# Side-chain replacements in a nanobody modelled against a Stappia putative quinol monooxygenase

The surface covered by the nanobody combines a helical stretch with an adjoining β-strand, and belongs to a putative quinol monooxygenase from Stappia. All structures and effects on binding described here are predictions, not measurements, and may be mistaken.

Target sequence: MTARPVPAPSPIPVEAPLPYTLVNIFTPTGGTADRLLDVQMQEMARMNEAAAEAGWLGNEVYWASDSSCLVVITRFTDAMAAANWRATPDFAAHLERIAPLIARVDSIPVELIASHSAQRG

Starting nanobody sequence: QVQLQESGGGLVQAGGSLRLSCAASAAISDFDIVGWYRQAPGKERAAAAAADSEGIAHAADSVKGRFTISRDNAKNTVYLQMNSLKPEDTAVYYCAAIFIPGVLKFYWGQGTQVTVSS

In silico complex, binder last:
């Protein structure tokens, strides 16, 4: 049985537009963590269709295991879609609803550098 | 309360340049994001250029390479340099920002008219 060469990892794809990705880290005001999560879920249901029309691609919501923060990873078609969405009345209302529940927000734009997948199975 | 005041608009010939200024009443280093938005007659207001929370600038495809956003923290001022202006750039231009400390809120300026003649 002859050994086959293992293919080299592919280079980063050229020309594919990557989504604009934001990592939003919400630190709740003391005693508001459960309410912040509830409001985030309600707001997503309320805003989903309008956000999608504006170029929002979805999000993933994580709770830190020690309950210290809510992490929301949000993706848009591009940075200008994010800027346009943030300027809407729906988003302004969103900010008004969450602001009393949070002590701080860290909004971190991130760039996909690599994506690794298990190759077995 | 944070206030944003635009200046620098006016009438300019196609191919010309303008620099818009946005003076802020609070330190602009406290803003999460700043941007320039425009509303042409009969159209919705749309982002022309924005700087994200890391200070990286982005621009709409229609103005990419022609418009540059920048900030001067010492003067609490955000700028939009507009080069190679076209008649389709005619709009009211608004400065906007999200202020983070204490109150998470989106602030708008009152707007400045830019008119680009053929």
């Amino acid at each position: 049985m002859t050994a086959r060469p293992v293919p080299a990892p592919s280079p980063i794809p050229v020309e594919a537009p990557l989504p604009y990705t934001l990592v939003n880290i919400f630190t709740p005001t003391g005693g508001t963590a459960d309410r912040l999560l509830d409001v985030q879920m309600q707001e997503m249901a309320r805003m989903n269709e309008a956000a999608a029309e504006a170029g929002w691609l979805g999000n993933e919501v994580y709770w830190a295991s020690d309950s210290s923060c809510l992490v929301v990873i949000t993706r848009f078609t591009d940075a200008m879609a994010a800027a346009n969405w943030r300027a809407t009345p729906d988003f302004a209302a969103h900010l008004e609803r969450i602001a009393p529940l949070i002590a701080r927000v860290d909004s971190i734009p991130v760039e996909l550098i690599a994506s690794h997948s298990a190759q077995r199975g | 309360q944070v206030q944003l005041q635009e200046s620098g608009g006016g009438l300019v010939q196609a191919g010309g340049s303008l620099r818009l200024s946005c003076a802020a009443s609070a330190a602009i280093s406290d803003f999460d994001i700043v941007g320039w938005y425009r509303q042409a007659p009969g159209k919705e207001r749309a982002a022309a250029a924005a700087a994200d929370s890391e200070g990286i600038a982005h621009a709409a495809d229609s103005v990419k390479g022609r418009f540059t956003i920048s900030r001067d923290n010492a003067k609490n001022t955000v700028y939009l340099q507009m080069n190679s202006l076209k008649p389709e750039d005619t709009a009211v231009y608004y400065c906007a920002a999200i202020f983070i400390p204490g109150v998470l809120k989106f602030y708008w300026g009152q707007g400045t008219q830019v008119t680009v003649s053929s």

Residues are numbered sequentially along each chain, not by an antibody convention. On the helical side, the binder's framework residues Tyr37 and Trp108 lie against target Ala87, Tyr37 also hydrogen-bonds to the backbone of target Ala83, and the backbone of binder Ala47 bonds to target Asn84. CDR2 reaches target Ala79, Ser107 and Pro109, while CDR3 meets target Arg86 and a nonpolar patch around Leu95 and Val105. Each trial modifies the incumbent, the best design so far, and is compared with it.

## Trial 1: G102N

Gly102 in the binder's CDR3 has no persistent contact with the target. Replacing it with asparagine is neutral by the score, and the starting design remains the incumbent. Asn102 finds no steady partner either, and a contact gained between binder Ile33 and target Arg86 brings no evident benefit.

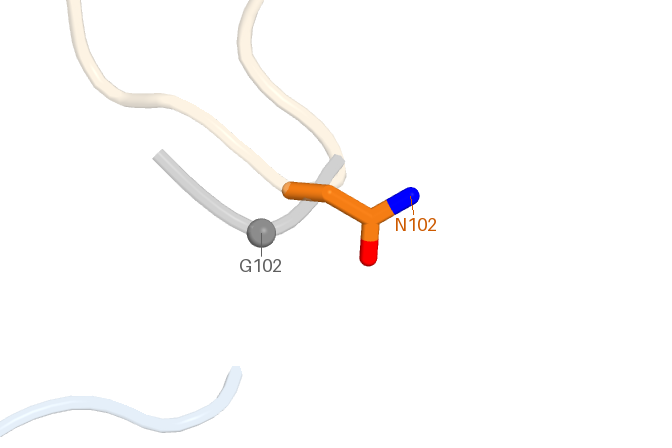
G102N, with no target residue near enough to draw; close-ups show the old side chain in gray, the new one in orange and target residues in blue. The close-ups each come from a single predicted structure, whose polar contacts are dashed; only those that persist from model to model count as bonds in the text.

## Trial 2: S53V, H58Y, A59V, F106W

In CDR2, Ser53 hydrogen-bonds to the backbone of target Ser107, His58 rests on Ala79, and Ala59 grazes Met80. In CDR3, Phe106 lies against target Arg86 and Ala87. The set is disfavored by the calculation and discarded.

Tyr58 extends to target Tyr20 and Met80, Trp106 adds a bond to the Arg86 backbone, and Val59 stays peripheral. Val53, however, has no hydroxyl to keep the Ser107 bond, and binder Glu54 loses target Pro109. These losses along the strand may outweigh the gains.

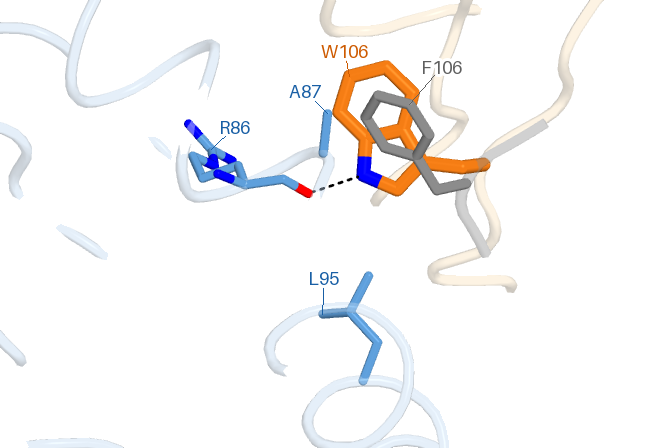
F106W with target Arg86, Ala87 and Leu95.

## Trial 3: I33N

Ile33 in CDR1 makes only marginal contact with target Arg86. The replacement is computed to be favorable and enters the incumbent. Asn33 sits against Arg86 and hydrogen-bonds to it. An amide oxygen can accept a bond from a guanidinium group, which isoleucine cannot, and this probably explains the gain.

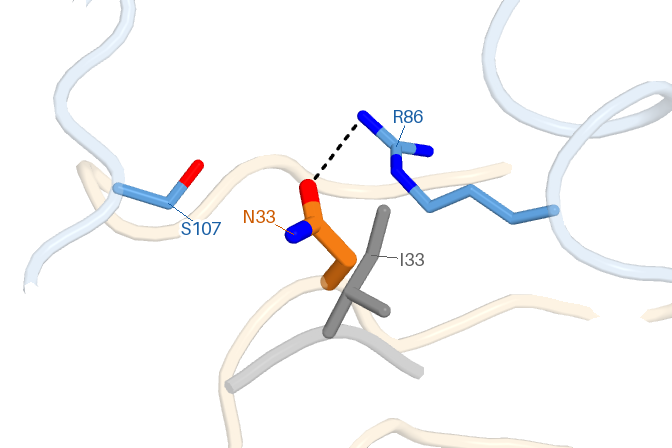
I33N with target Arg86 and Ser107.

## Trial 4: D32P, A59Y, G102N, F106M

Asp32 in CDR1 brushes target Ser107, Ala59 brushes Met80, Gly102 has no steady partner, and Phe106 now rests on Ala87. The combination is superior by the score, and all four replacements are carried forward.

Met106 lies along target Arg86, where a flexible chain may suit the arginine's aliphatic stem. Pro32 has no lasting contact, while Tyr59 and Asn102 only skim target Met80 and Ala103, respectively. Binder Asn33 even loses its interactions with Arg86, so the contacts do not readily explain the improvement.

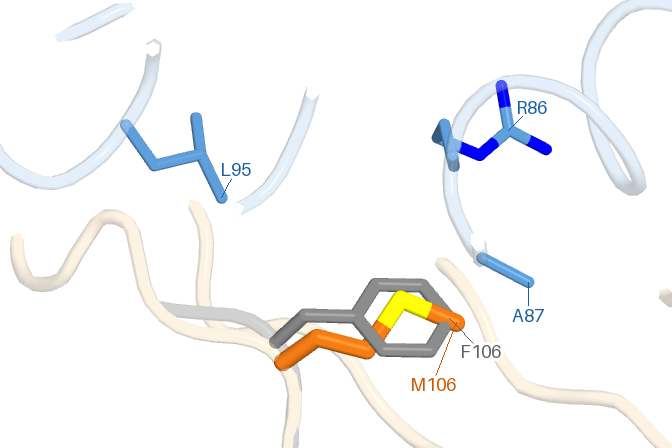
F106M with target Arg86, Ala87 and Leu95.

## Trial 5: Y59K, P101Q, N102D, L104N

Tyr59 and Asn102 lie at the fringe of the interface. In CDR3, Pro101 rests on target Val105 and shares a backbone hydrogen bond with it, and Leu104 nestles among target Leu95, Ile98, Ala99 and Val105. This variant is strongly disfavored by the calculation and is dropped.

Gln101 and Asp102 make no stable contact, Lys59 only grazes Met80, and Asn104 retains just a light touch on Leu95 and Val105. Placing a polar amide at a hydrophobic patch is a likely cost, though it is not tested alone.

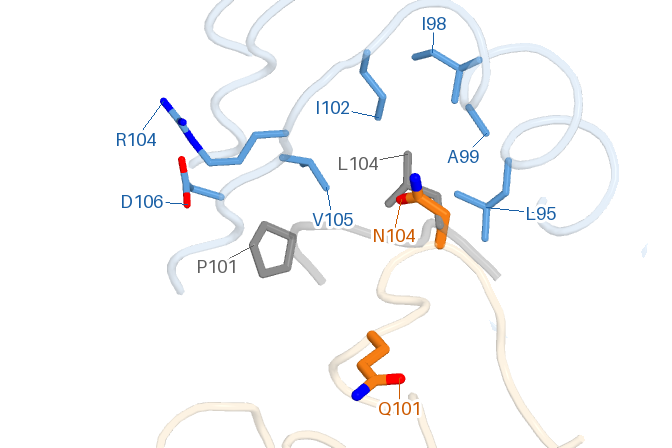
L104N and P101Q with target Leu95, Ile98, Ala99, Ile102 and Arg104 to Asp106.

## Trial 6: Y59F

Binder Tyr59 has only a glancing contact with target Met80. The calculation is indifferent to phenylalanine here, so tyrosine stays. Phe59 meets Met80 just as lightly, suggesting that the hydroxyl contributes little.

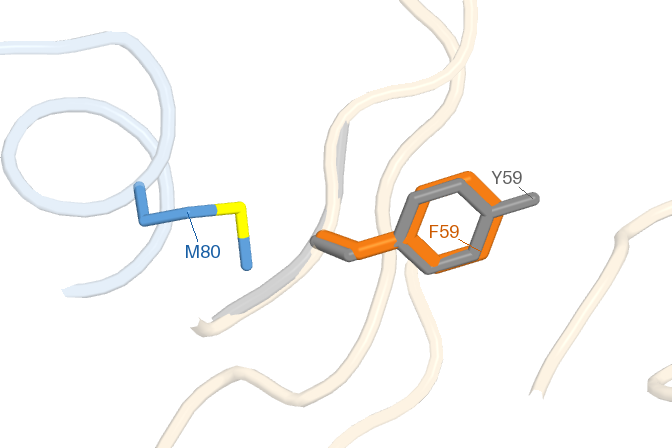
Y59F with target Met80.

## Trial 7: D52Y, E54Y, P101Y, L104I

Asp52 and Glu54 in CDR2 both lie against target Pro109. Pro101 holds target Val105, and Leu104 occupies the nonpolar patch. The result is far inferior by the score, leaving the incumbent in place.

Tyr52 keeps Pro109 and bonds to target Tyr20, and Tyr54 covers Ile108 and Pro109, but Tyr101 disengages. Ile104 contacts target Leu95, Ile102 and Val105 while giving up Ile98 and Ala99. A β-branched chain may fit this patch less well than leucine, although the new tyrosines could also be responsible.

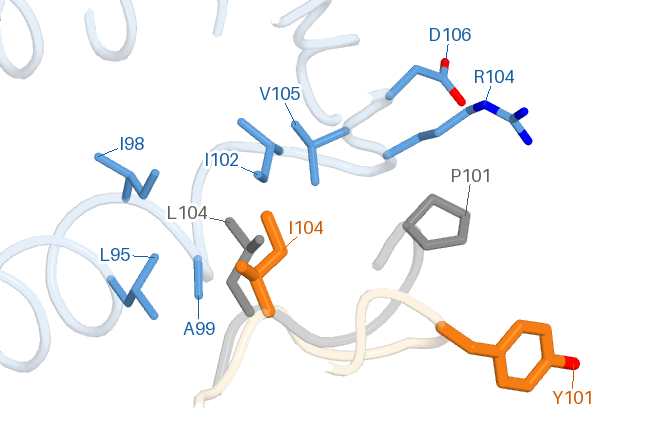
L104I and P101Y with target Leu95, Ile98, Ala99, Ile102 and Arg104 to Asp106.

## Trial 8: I100L

Ile100 in CDR3 leans on target Val105. Its isomer leucine is about equivalent by the score and is not adopted. Leu100 has no steady target contact, which implies that this contact with Val105 is dispensable.

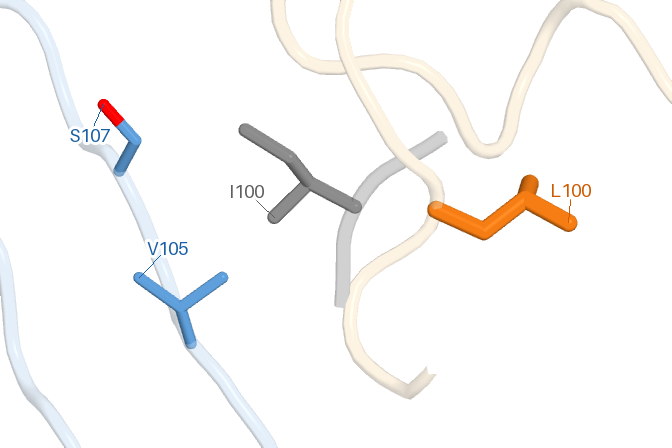
I100L with target Val105 and Ser107.

## Trial 9: A50L, H58I, I100V, M106F

Binder Ala50 grazes target Ala83, while His58, Ile100 and Met106 rest on target Ala79, Val105 and Arg86, respectively. The set is computed to be highly unfavorable and is not kept.

Leu50 gains nothing at Ala83, and Val100 loosens from Val105. Ile58 adds Met80 and Phe106 adds Ala87, yet binder Ala47 loses target Ala83 and binder Leu104 loses target Ile98. These losses at unchanged positions suggest that the nanobody sits less snugly against the helices.

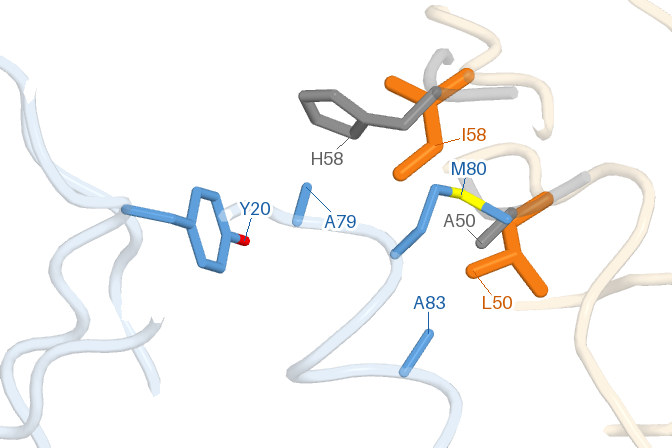
H58I and A50L with target Tyr20, Ala79, Met80 and Ala83.

## Trial 10: I100F

Binder Ile100, in contact with target Val105, is exchanged for an aromatic residue. The computed outcome is essentially unchanged, and isoleucine is retained. Phe100 spans Val105 and Ser107, so more contact from this position appears to matter as little as less did.

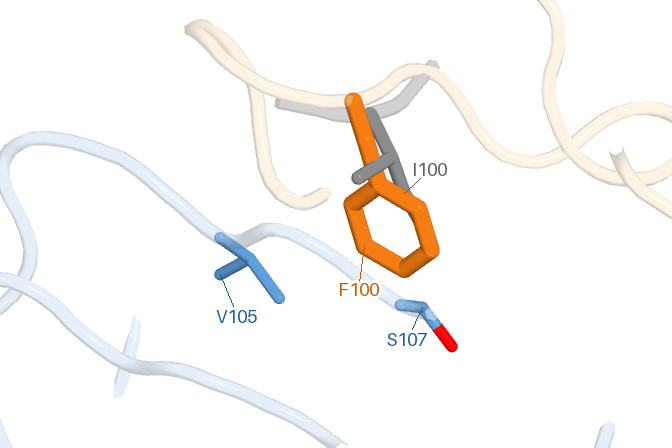
I100F with target Val105 and Ser107.

## Trial 11: P101G

Binder Pro101 meets target Val105 through both packing and a backbone hydrogen bond. Glycine is neither favored nor disfavored by the calculation, and the incumbent stands. Gly101 loses both interactions and only skims target Ala103 and Arg104. Proline therefore seems inessential, and its removal alone is unlikely to explain trials 5 and 7.

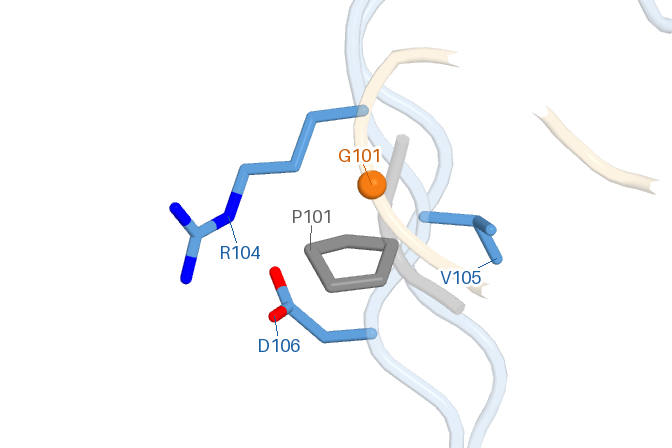
P101G with target Arg104, Val105 and Asp106.

## Trial 12: K105F

Lys105 in CDR3 lightly contacts target Leu95. The replacement proves inferior by the score and is set aside. Phe105 engages Leu95 no more closely, and the neighboring binder Leu104 loses target Ile98. The ring may disturb how the loop presents Leu104 without adding useful packing of its own.

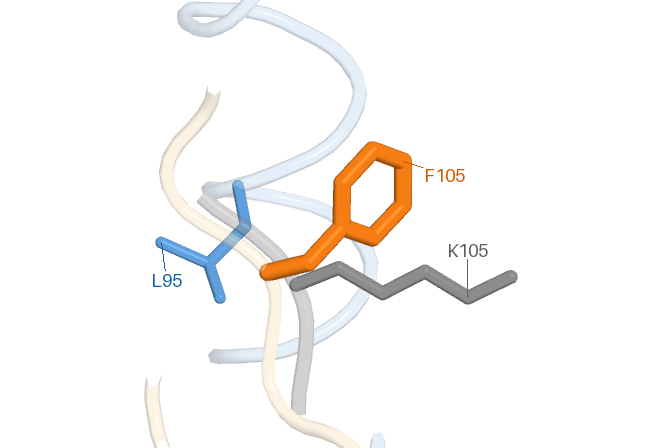
K105F with target Leu95.

## Trial 13: S53W, H58P, Y59F, I100L

Binder Ser53 bonds to the backbone of target Ser107, His58 rests on Ala79, Tyr59 brushes Met80, and Ile100 leans on Val105. The calculation strongly disfavors the combination, and none of it is retained.

Trp53 keeps the backbone bond, adds one to the Ser107 side chain and reaches Pro109. Pro58 still meets Ala79, while Phe59 and Leu100 touch the target only lightly. Because those last two were neutral individually, suspicion falls on Trp53 or Pro58. The contacts offer no explanation, but proline lacks a backbone NH and could distort the binder's own strand.

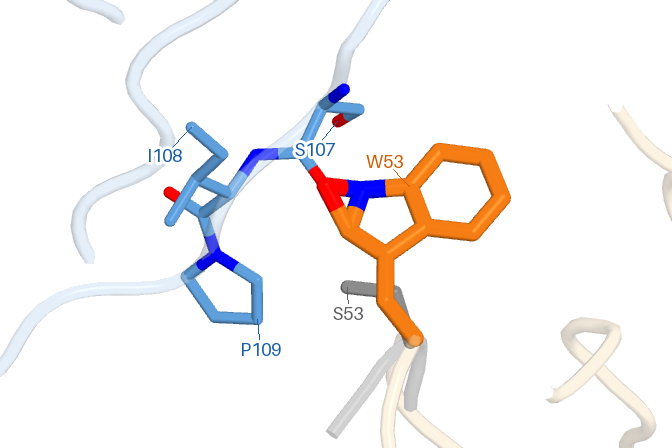
S53W with target Ser107, Ile108 and Pro109.

## Trial 14: D52S, H58N, P101L, M106F

The outgoing Asp52, His58, Pro101 and Met106 contact target Pro109, Ala79, Val105 and Arg86, respectively. Together the replacements are markedly inferior by the score, and the incumbent is unchanged.

Ser52 and Asn58 keep the same partners, and Phe106 covers Arg86 and Ala87. Leu101 leaves Val105 and only grazes Ala103. Glycine tolerated a similar loss, so the contacts leave the size of the decline unexplained.

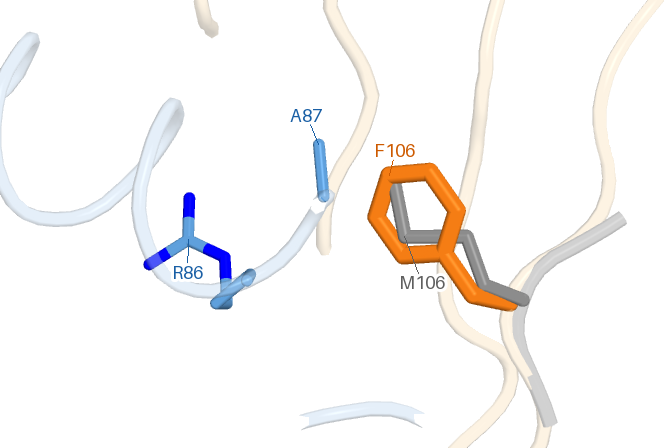
M106F with target Arg86 and Ala87.

## Trial 15: P32D, E54D, P101G, M106F

Binder Pro32 has no lasting partner, Glu54 lies against target Pro109, Pro101 holds Val105, and Met106 follows Arg86. This set is computed to be very unfavorable and is discarded.

Asp32 remains unengaged, the shorter Asp54 only brushes Pro109, and Gly101 skims target Ala103 to Val105. Phe106 again covers Arg86 and Ala87. M106F is shared with trials 9 and 14, hinting that methionine suits this design better, although no trial isolates it.

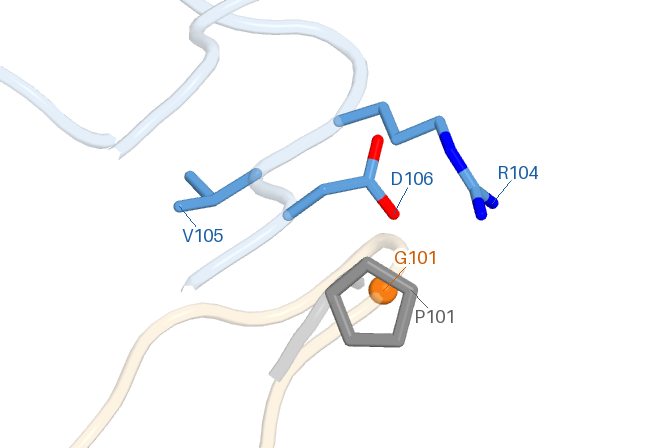
P101G with target Arg104, Val105 and Asp106.

## Trial 16: E54F, I56N, F99Y, P101N

Binder Glu54 contacts target Pro109, and Pro101 contacts Val105. Ile56 in CDR2 and Phe99 in CDR3 have no persistent partners. The combination is favored by the calculation and becomes the incumbent.

Phe54, Asn56 and Asn101 make no steady contact, but Tyr99 settles on target Val105 and Ser107. Among unchanged binder residues, Ile98 gains target Phe91, and Asn102 now lies against and hydrogen-bonds to target Arg104. A reseating of CDR3 along the strand is a plausible cause, though no single replacement can be credited.

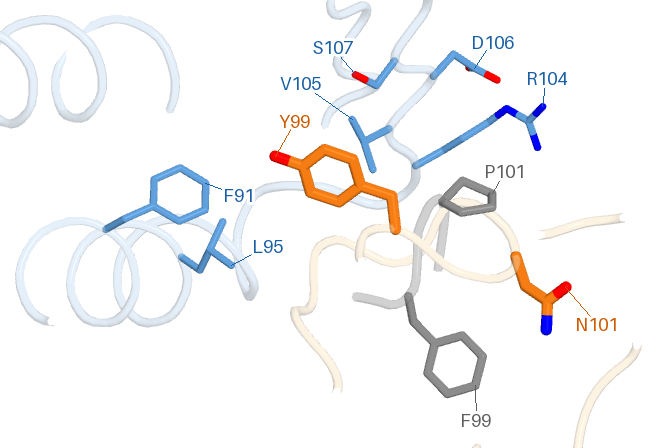
F99Y and P101N with target Phe91, Leu95 and Arg104 to Ser107.

## The resulting design

The design from trial 16 is the best overall. It is far superior to the start by the score, and its interface is predicted with confidence. It carries D32P, I33N, E54F, I56N, A59Y, F99Y, P101N, G102N and F106M.

Final nanobody sequence: QVQLQESGGGLVQAGGSLRLSCAASAAISDFPNVGWYRQAPGKERAAAAAADSFGNAHYADSVKGRFTISRDNAKNTVYLQMNSLKPEDTAVYYCAAIYINNVLKMYWGQGTQVTVSS

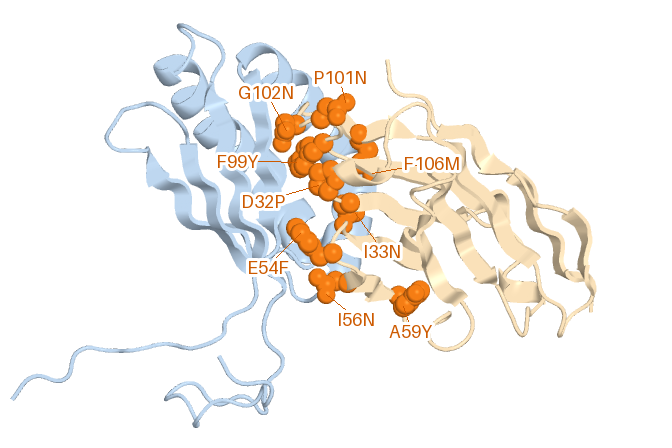
The final complex, with the target in pale blue, the binder in pale orange and side chains that differ from the start as orange spheres.

## What the predictions favor at this target

The predictions favor a hydrophobic anchor at binder position 104, where leucine meets target Phe26, Leu95, Ile98, Ala99, Ile102 and Val105. The target strand suits a mix of packing and hydrogen bonding. Binder Tyr99 covers Val105 and Ser107, while binder Asn102 bonds to Arg104, Asp106 and the Val105 backbone. Asparagine at 102 was neutral alone, so its value probably depends on the surrounding loop.

On the helices, the modelled interface uses nonpolar chains, with binder Ile98 and Met106 against target Arg86. Aromatic Tyr37 and Trp108 cover the small target alanines, Ala47 keeps its backbone bond to Asn84, and His58 rests on Ala79 and Met80. Asparagine at binder position 33 is the only replacement favored in isolation, although its bond to Arg86 does not persist.

Binder positions 59, 100 and 101 tolerate the single replacements tried. The calculations argue against phenylalanine at 105 and, less directly, against restoring phenylalanine at 106 or replacing Asp52, Ser53, His58 or Leu104, changes seen only within disfavored combinations. Extra contacts from bulky CDR2 residues are not enough by themselves to improve predicted binding.